Interviewer: The target is a bacterial Crp/Fnr family transcriptional regulator.

Target sequence: MFQIATYENYPDGTVIFTEGSHGDWIYVVDEGSVEIFRTVNGKEIVVALMKEGEIFGEVAYITKGERTASARTVGDTVVGIIDRNFFDQEYNQLSDNFRMVLKTMASRLRAATDSLVKYQAGGDS

Starting minibinder sequence: MSDEEEEAEALLEEIEILREFLQDFFEFYFEYKREKEENGEDEEDLDEEKEELLQELMDEVAEKYPGDPEIVEEFEELIEELFKS

This is the structural model for those sequences.
Amino acid sequence: MFQIATYENYPDGTVIFTEGSHGDWIYVVDEGSVEIFRTVNGKEIVVALMKEGEIFGEVAYITKGERTASARTVGDTVVGIIDRNFFDQEYNQLSDNFRMVLKTMASRLRAATDSLVKYQAGGDS
Amino acid sequence: MSDEEEEAEALLEEIEILREFLQDFFEFYFEYKREKEENGEDEEDLDEEKEELLQELMDEVAEKYPGDPEIVEEFEELIEELFKS
């Protein structure tokens, strides 16, 4: 389905990218798992767990912004890095309306993540 | 279950649904486009089928989010913009 530029093998606990950084590569989990997390006041809050076959890192690509969360491997993990030229070509063939839908959904995802992190960082559980 | 745990679970579920929409959209669109290229259909039919498929995806997300009026309103606006174009 997706054209993969390269595969990377990572041991458990490897940070692939950090919130606030300026990368916009998109990854797919080939084997293992990747957790998506935010850090607020020194507390790490897991907001998603990406399983085999799932993509991550797409929010920064869609929004043309910085990473909205950090990604870290859970267990020994293999990720595919999606070929940038392939993905740019396909994404640019979408209509303006389709791209606006994707941007809206990515913005909603960021807003929901911000709400969860605010709630858990301030809550006592 | 505490109220705080219920709120966090609801937000995690919303995050998962939004991620699934993005993943399904990319997988569905790229698979759809590959199928059309193999079958040799022209671009005019492809554009109409893209709009129908987008509507189906929007309906699925709206069905999964019936209790969130902000998300439903946002989907309605997107649908209206699609039909304007």

Designer: All structures and binding effects here come from computation, not measurement.

Interviewer: What does I to V at position 71 of the binder do?

Designer: It is predicted to strengthen binding, and this candidate becomes the template. Both side chains rest against the target's R108 from the binder's fourth helix, so the contacts don't explain the gain.

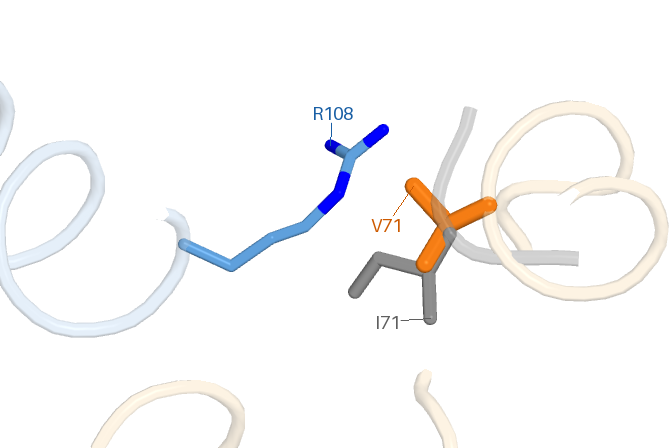
I to V at position 71 beside the target's R108, with the old side chain gray, the new one orange and target residues blue. Each close-up shows one of several predicted models, with close polar atoms joined by dashes; the discussion ignores those that don't recur across predictions.

Interviewer: And L to S at position 18?

Designer: Predicted binding weakens, so the template stays. Leucine, in the first helix, lies against the target's R108 and L109, while serine reaches only L109. The binder's E74 also loses its salt bridge to R108. A small polar residue probably leaves this patch poorly covered.

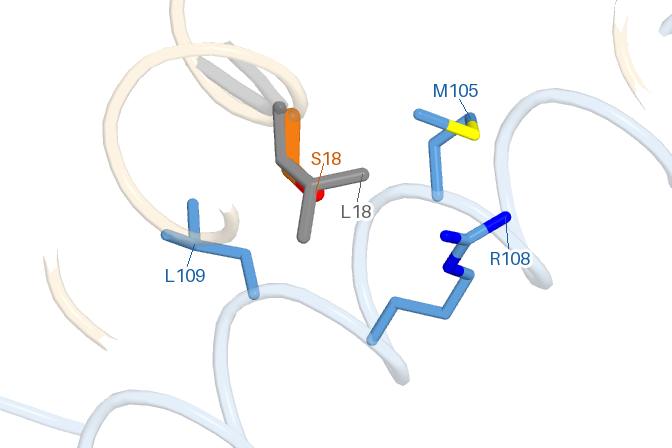
L to S at position 18, with the target's M105, R108 and L109.

Interviewer: What about I to S at position 15 with L to I at position 54?

Designer: That candidate is far inferior by the score. In the template, I15 nestles among the target's L109, A112, T113 and L116, and L54 meets its F98 and V101. Afterward, the binder cannot be placed reliably. Losing the hydrophobic bulk of I15 is a plausible cause, but either mutation could contribute.

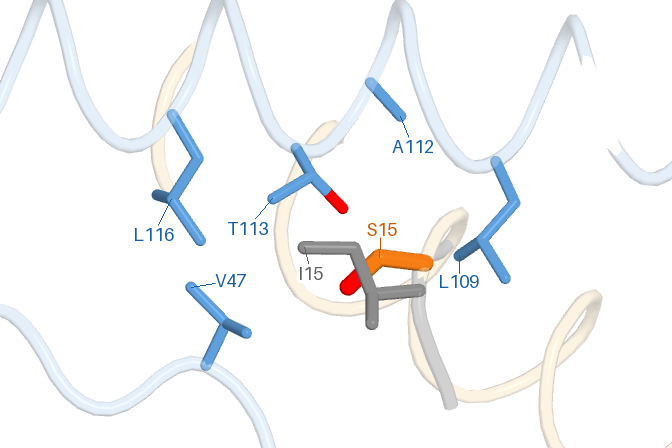
I to S at position 15, with the target's L109, A112, T113 and L116.

Interviewer: Suppose we take Q to Y at position 23 and E to Y at position 31.

Designer: The pair is predicted to weaken binding. Q23 touches the target's E54 and I55 and hydrogen-bonds to the I55 backbone. Tyrosine still touches I55 but bonds to the backbone of G53 instead. The binder's E31 only grazes the target's M1, and Y31 finds no lasting partner. Their effects can't be separated.

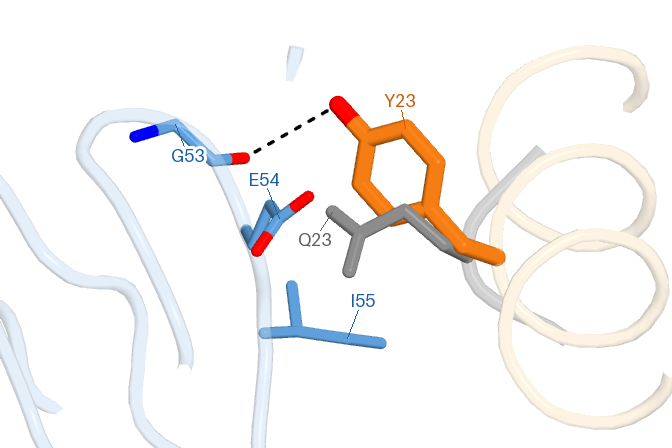
Q to Y at position 23, with the target's G53, E54 and I55.

Interviewer: How about E to K at position 14 and F to H at position 25?

Designer: Predicted binding falls sharply, and the modelled complex becomes uncertain. E14 sits against the target's A112, and F25 against its L94 and L102. Histidine may be too polar for those leucines, and lysine may be repelled by the target's nearby R108.

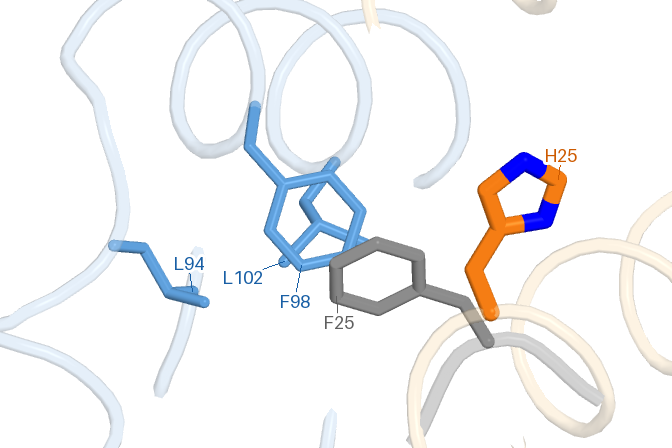
F to H at position 25, with the target's L94, F98 and L102.

Interviewer: And F to Y at position 21 with F to W at position 30?

Designer: By the score, this is far inferior to the template. F21 lies on the target's V101 and M105, and F30 among its F2, F86, F87 and E90. With the new rings, no dependable binding arrangement emerges. These largely nonpolar sites may not accommodate an added hydroxyl or a larger ring.

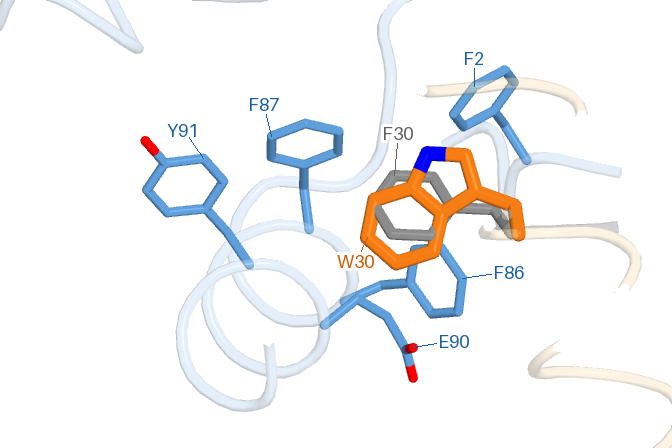
F to W at position 30, with the target's F2, F86, F87 and E90.

Interviewer: Take R to F at position 19, F to L at position 25 and R to F at position 34.

Designer: Together they weaken predicted binding. F19 touches the target's A48, M50 and L109, just as arginine does. L25 keeps the target's L102 but trades L94 for F98, and position 34 loses its faint touch on M1. The binder's F21 also slips off the target's V101, so the aromatic cluster may fit less snugly.

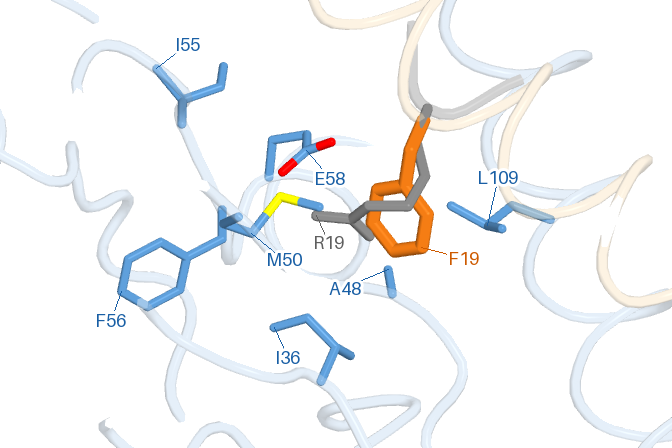
R to F at position 19, with the target's A48, M50, E58 and L109.

Interviewer: What of A to T at position 8, I to V at position 15 and Q to F at position 23?

Designer: They are predicted to weaken binding greatly, and the binder's placement is unreliable. In the template, A8 just brushes the target's L116 and Q120, while Q23 bonds to its I55 backbone. Valine might underfill the patch I15 occupies, though its effect isn't isolated.

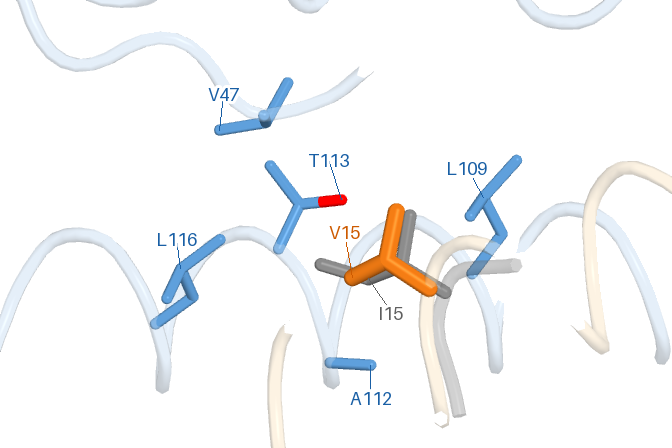
I to V at position 15, with the target's L109, A112, T113 and L116.

Interviewer: Next, E to K at position 7, Y to F at position 29 and D to E at position 47?

Designer: This candidate is superior by the score, and all three mutations enter the template. K7 stays against the target's Y119, and position 47 has no stable contact either way. Without its hydroxyl, the ring at 29 shifts from the target's L94 to F98. The binder's L82 and F83 also gain contacts around the target's N97. Better nonpolar packing may help, but the credit belongs to the set.

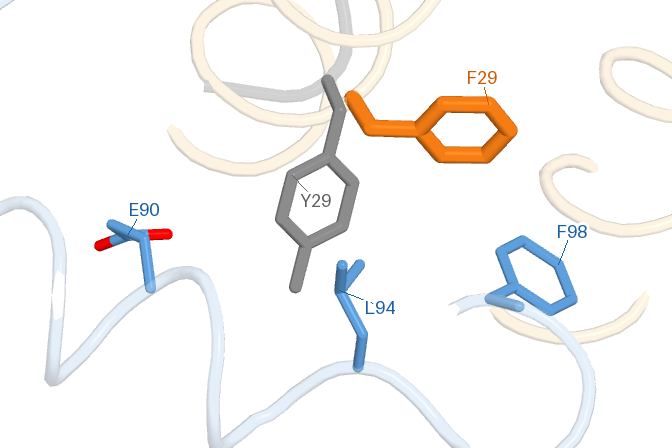
Y to F at position 29, with the target's E90, L94 and F98.

Interviewer: What does K to Q at position 50 do?

Designer: It is predicted to weaken binding. Glutamine, in the third helix, keeps lysine's contact with the target's F98 and adds a hydrogen bond to the S95 backbone. However, the binder's F29 and F83 leave F98, and its E37 comes near the target's like-charged E90. Those changes seem to outweigh the new bond.

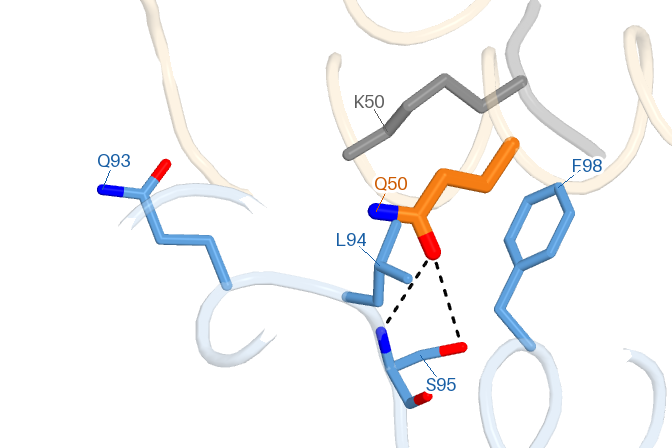
K to Q at position 50, with the target's S95 and F98.

Interviewer: And F to L at position 83?

Designer: The result is inferior by the score. Phenylalanine, near the binder's end, reaches the target's N97 and F98, whereas leucine holds no consistent contact. The binder's K33 also loses its salt bridge to the target's E90. The smaller side chain may support this part of the interface less well.

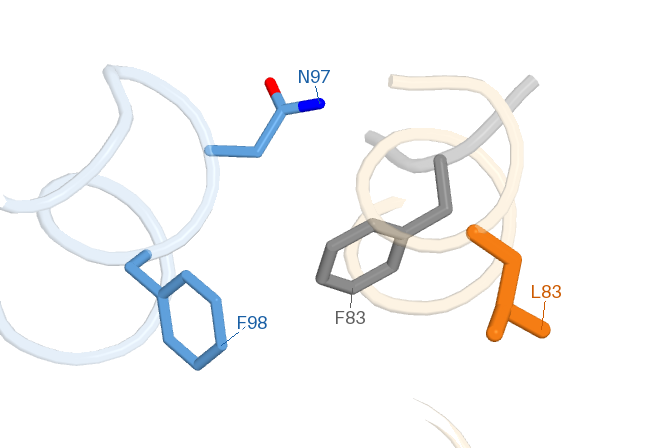
F to L at position 83, with the target's N97 and F98.

Interviewer: What about L to F at position 22 with L to V at position 82?

Designer: Predicted binding is essentially unchanged, so neither is kept. Leucine at 22 only skims the target, while phenylalanine presses on its I62, L102, M105, A106 and L109. But the binder's F26 loses I62 and L102, and V82 gives up the backbone hydrogen bond to the target's N97. Gains and losses may cancel.

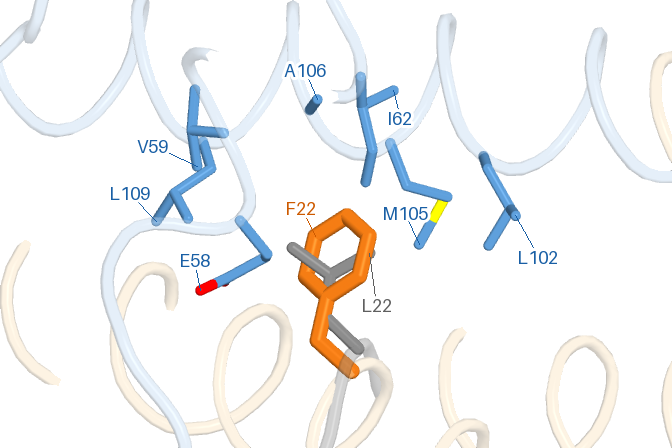
L to F at position 22, with the target's I62, L102, M105, A106 and L109.

Interviewer: Then L to A at position 11 with L to I at position 82?

Designer: These are predicted to strengthen binding, and both join the template. Alanine keeps the target's S115 and L116 but lets go of A112 and Y119. I82 stays on the target's N97 and M100 without the backbone bond. Meanwhile, the binder's I15, M58 and L78 gain the target's V47, V101 and M100, respectively. The helices may be settling into a better fit.

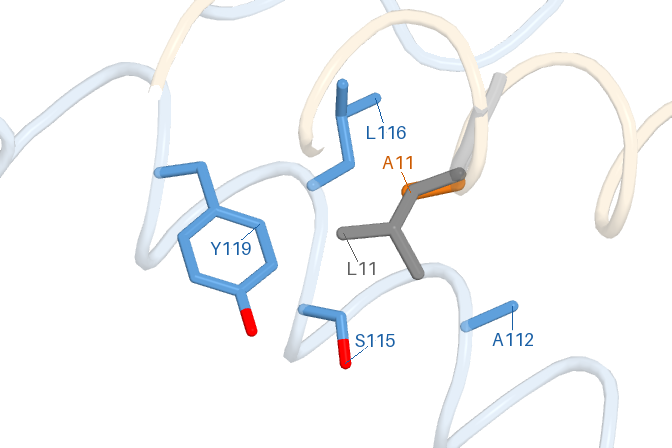
L to A at position 11, with the target's A112, S115, L116 and Y119.

Interviewer: How do E to D at position 14 and L to V at position 78 fare?

Designer: Far worse by the score. Either acid at 14 hardly reaches the target's A112. L78 spans the target's M100, V101 and T104, but valine retains only V101. That shorter reach is a likely contributor, though the mutations come together.

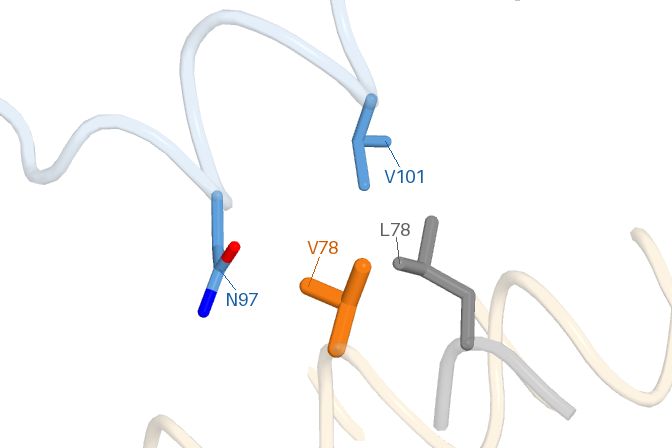
L to V at position 78, with the target's N97 and V101 and the old binder laid onto the new pose.

Interviewer: And Q to F at position 23 with E to L at position 51?

Designer: The score is about level, and the template stands. F23 keeps the target's I55 but loses E54 and the backbone hydrogen bond. L51 touches the target's F98, as glutamate does. That bond therefore appears dispensable, at least in this pairing.

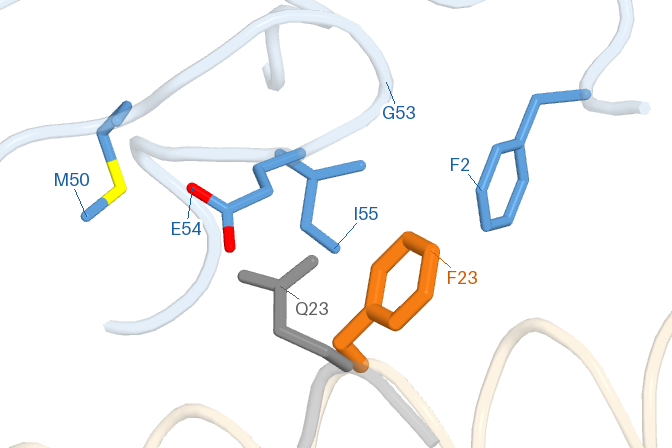
Q to F at position 23, with the target's E54 and I55.

Interviewer: What about L to I at position 22 and R to V at position 34?

Designer: Predicted binding strengthens, making this the new template. Leucine rests on the target's E58, and isoleucine adds L102 and M105. V34 drops arginine's hydrogen bond to the target's M1 backbone, and the binder's F30 moves from F2 and F86 toward Y91 and L94. Isoleucine's branching may suit this hydrophobic patch, although neither mutation appears alone.

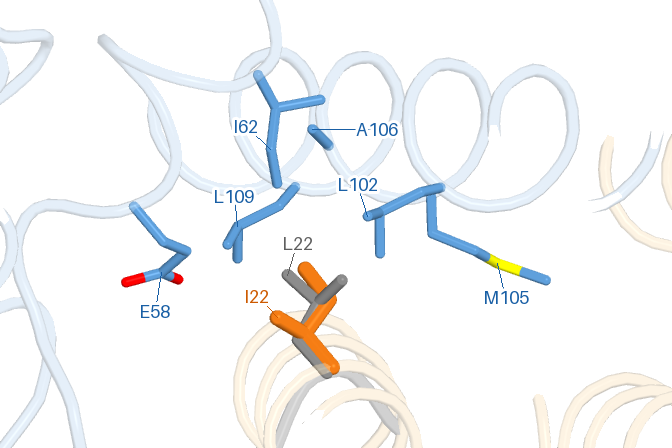
L to I at position 22, with the target's E58, L102 and M105.

Interviewer: Consider A to I at position 8, L to Y at position 18 and K to Q at position 50.

Designer: That combination is far inferior by the score. I8 leans more firmly on the target's Y119 and Q120, Y18 adds its M105, and Q50 bonds to the backbone at Q93 and S95. Yet the binder's R19 loses its salt bridge to the target's E58, and A11 and I15 lose contacts. The bulkier residues may displace the first helix, and Q50 is already unfavorable alone.

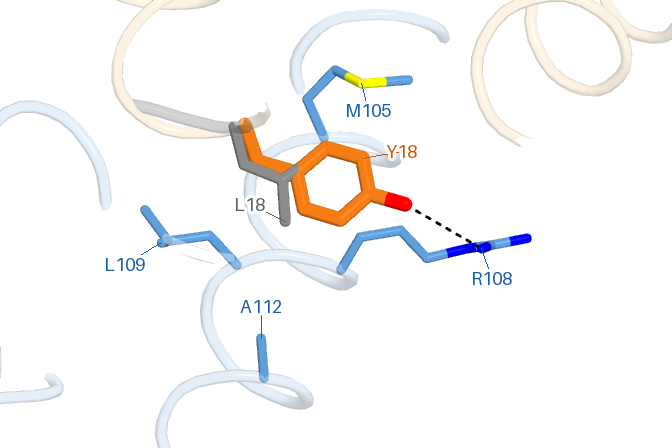
L to Y at position 18, with the target's M105, R108 and L109.

Interviewer: And L to Y at position 18 with K to R at position 33?

Designer: The prediction is weaker binding. Tyrosine again adds the target's M105 to R108 and L109. In the binder's loop, R33 exchanges lysine's salt bridge to the target's E90 for a hydrogen bond to Q93. Either the lost charge pairing or the bulkier ring could be responsible.

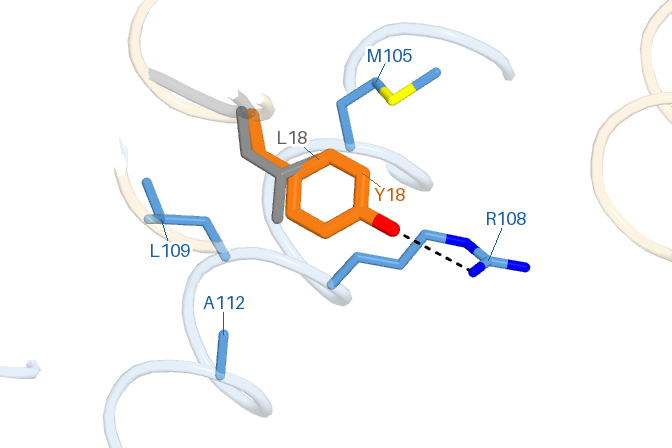
L to Y at position 18, with the target's M105, R108, L109 and A112.

Interviewer: What about R to K at position 19 with F to I at position 30?

Designer: They are predicted to weaken binding severely. Lysine preserves arginine's contacts with the target's M50 and L109 and its salt bridge to E58. F30 covers the target's F87, E90, Y91 and L94, whereas isoleucine touches only F2. This suggests that losing the ring is the main cost.

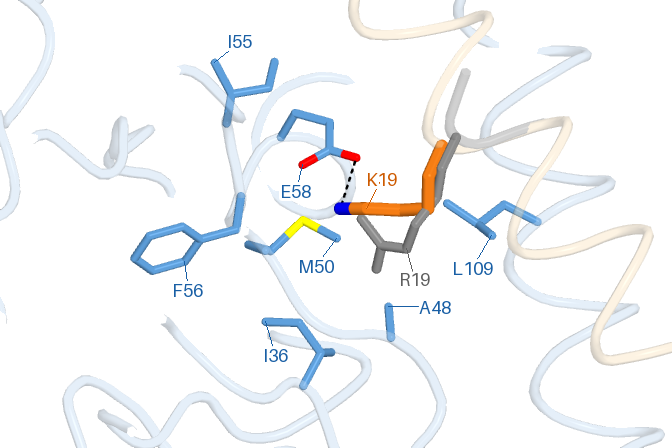
R to K at position 19, with the target's M50, E58 and L109.

Interviewer: Which design is best overall?

Designer: The template carrying K7, A11, I22, F29, V34, E47, V71 and I82. It is far superior to the start by the score, and its interface is predicted with confidence.

Final sequence: MSDEEEKAEAALEEIEILREFIQDFFEFFFEYKVEKEENGEDEEDLEEEKEELLQELMDEVAEKYPGDPEVVEEFEELIEEIFKS

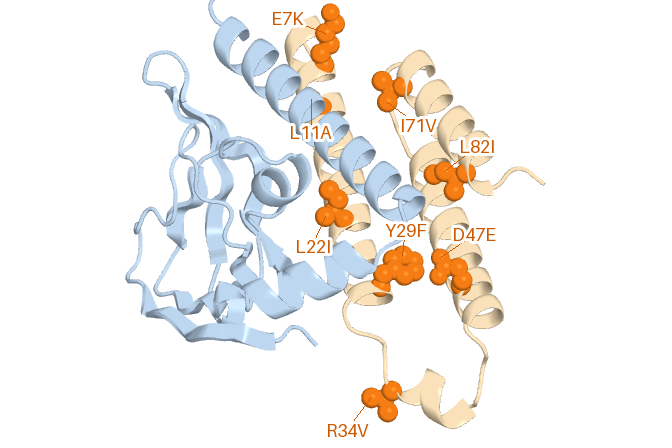
The final complex, with the target pale blue, the binder pale orange and side chains that differ from the start as orange spheres.

Interviewer: So what does this target want from a binder?

Designer: The predictions favor a hydrophobic face along the first helix. Aliphatic I15, L18 and I22 follow the target's helix from L116 back to L102, and a small residue suffices at 11. Phenylalanines at 21, 25, 26, 29 and 30 cover the patch around the target's F87, L94, F98, L102 and M105. The binder's L54, L78 and I82 add nonpolar cover from the target's N97 to T104. Around this core, the binder's R19, K33 and E74 pair with the target's E58, E90 and R108.

The clearest changes to avoid are serine at 18, glutamine at 50 and leucine at 83. Combined mutations also argue, less directly, against shrinking 15 or 78, putting tyrosine at 18, or replacing the rings at 21, 25 and 30. An added contact or hydrogen bond is no guarantee of stronger predicted binding when neighboring residues lose theirs.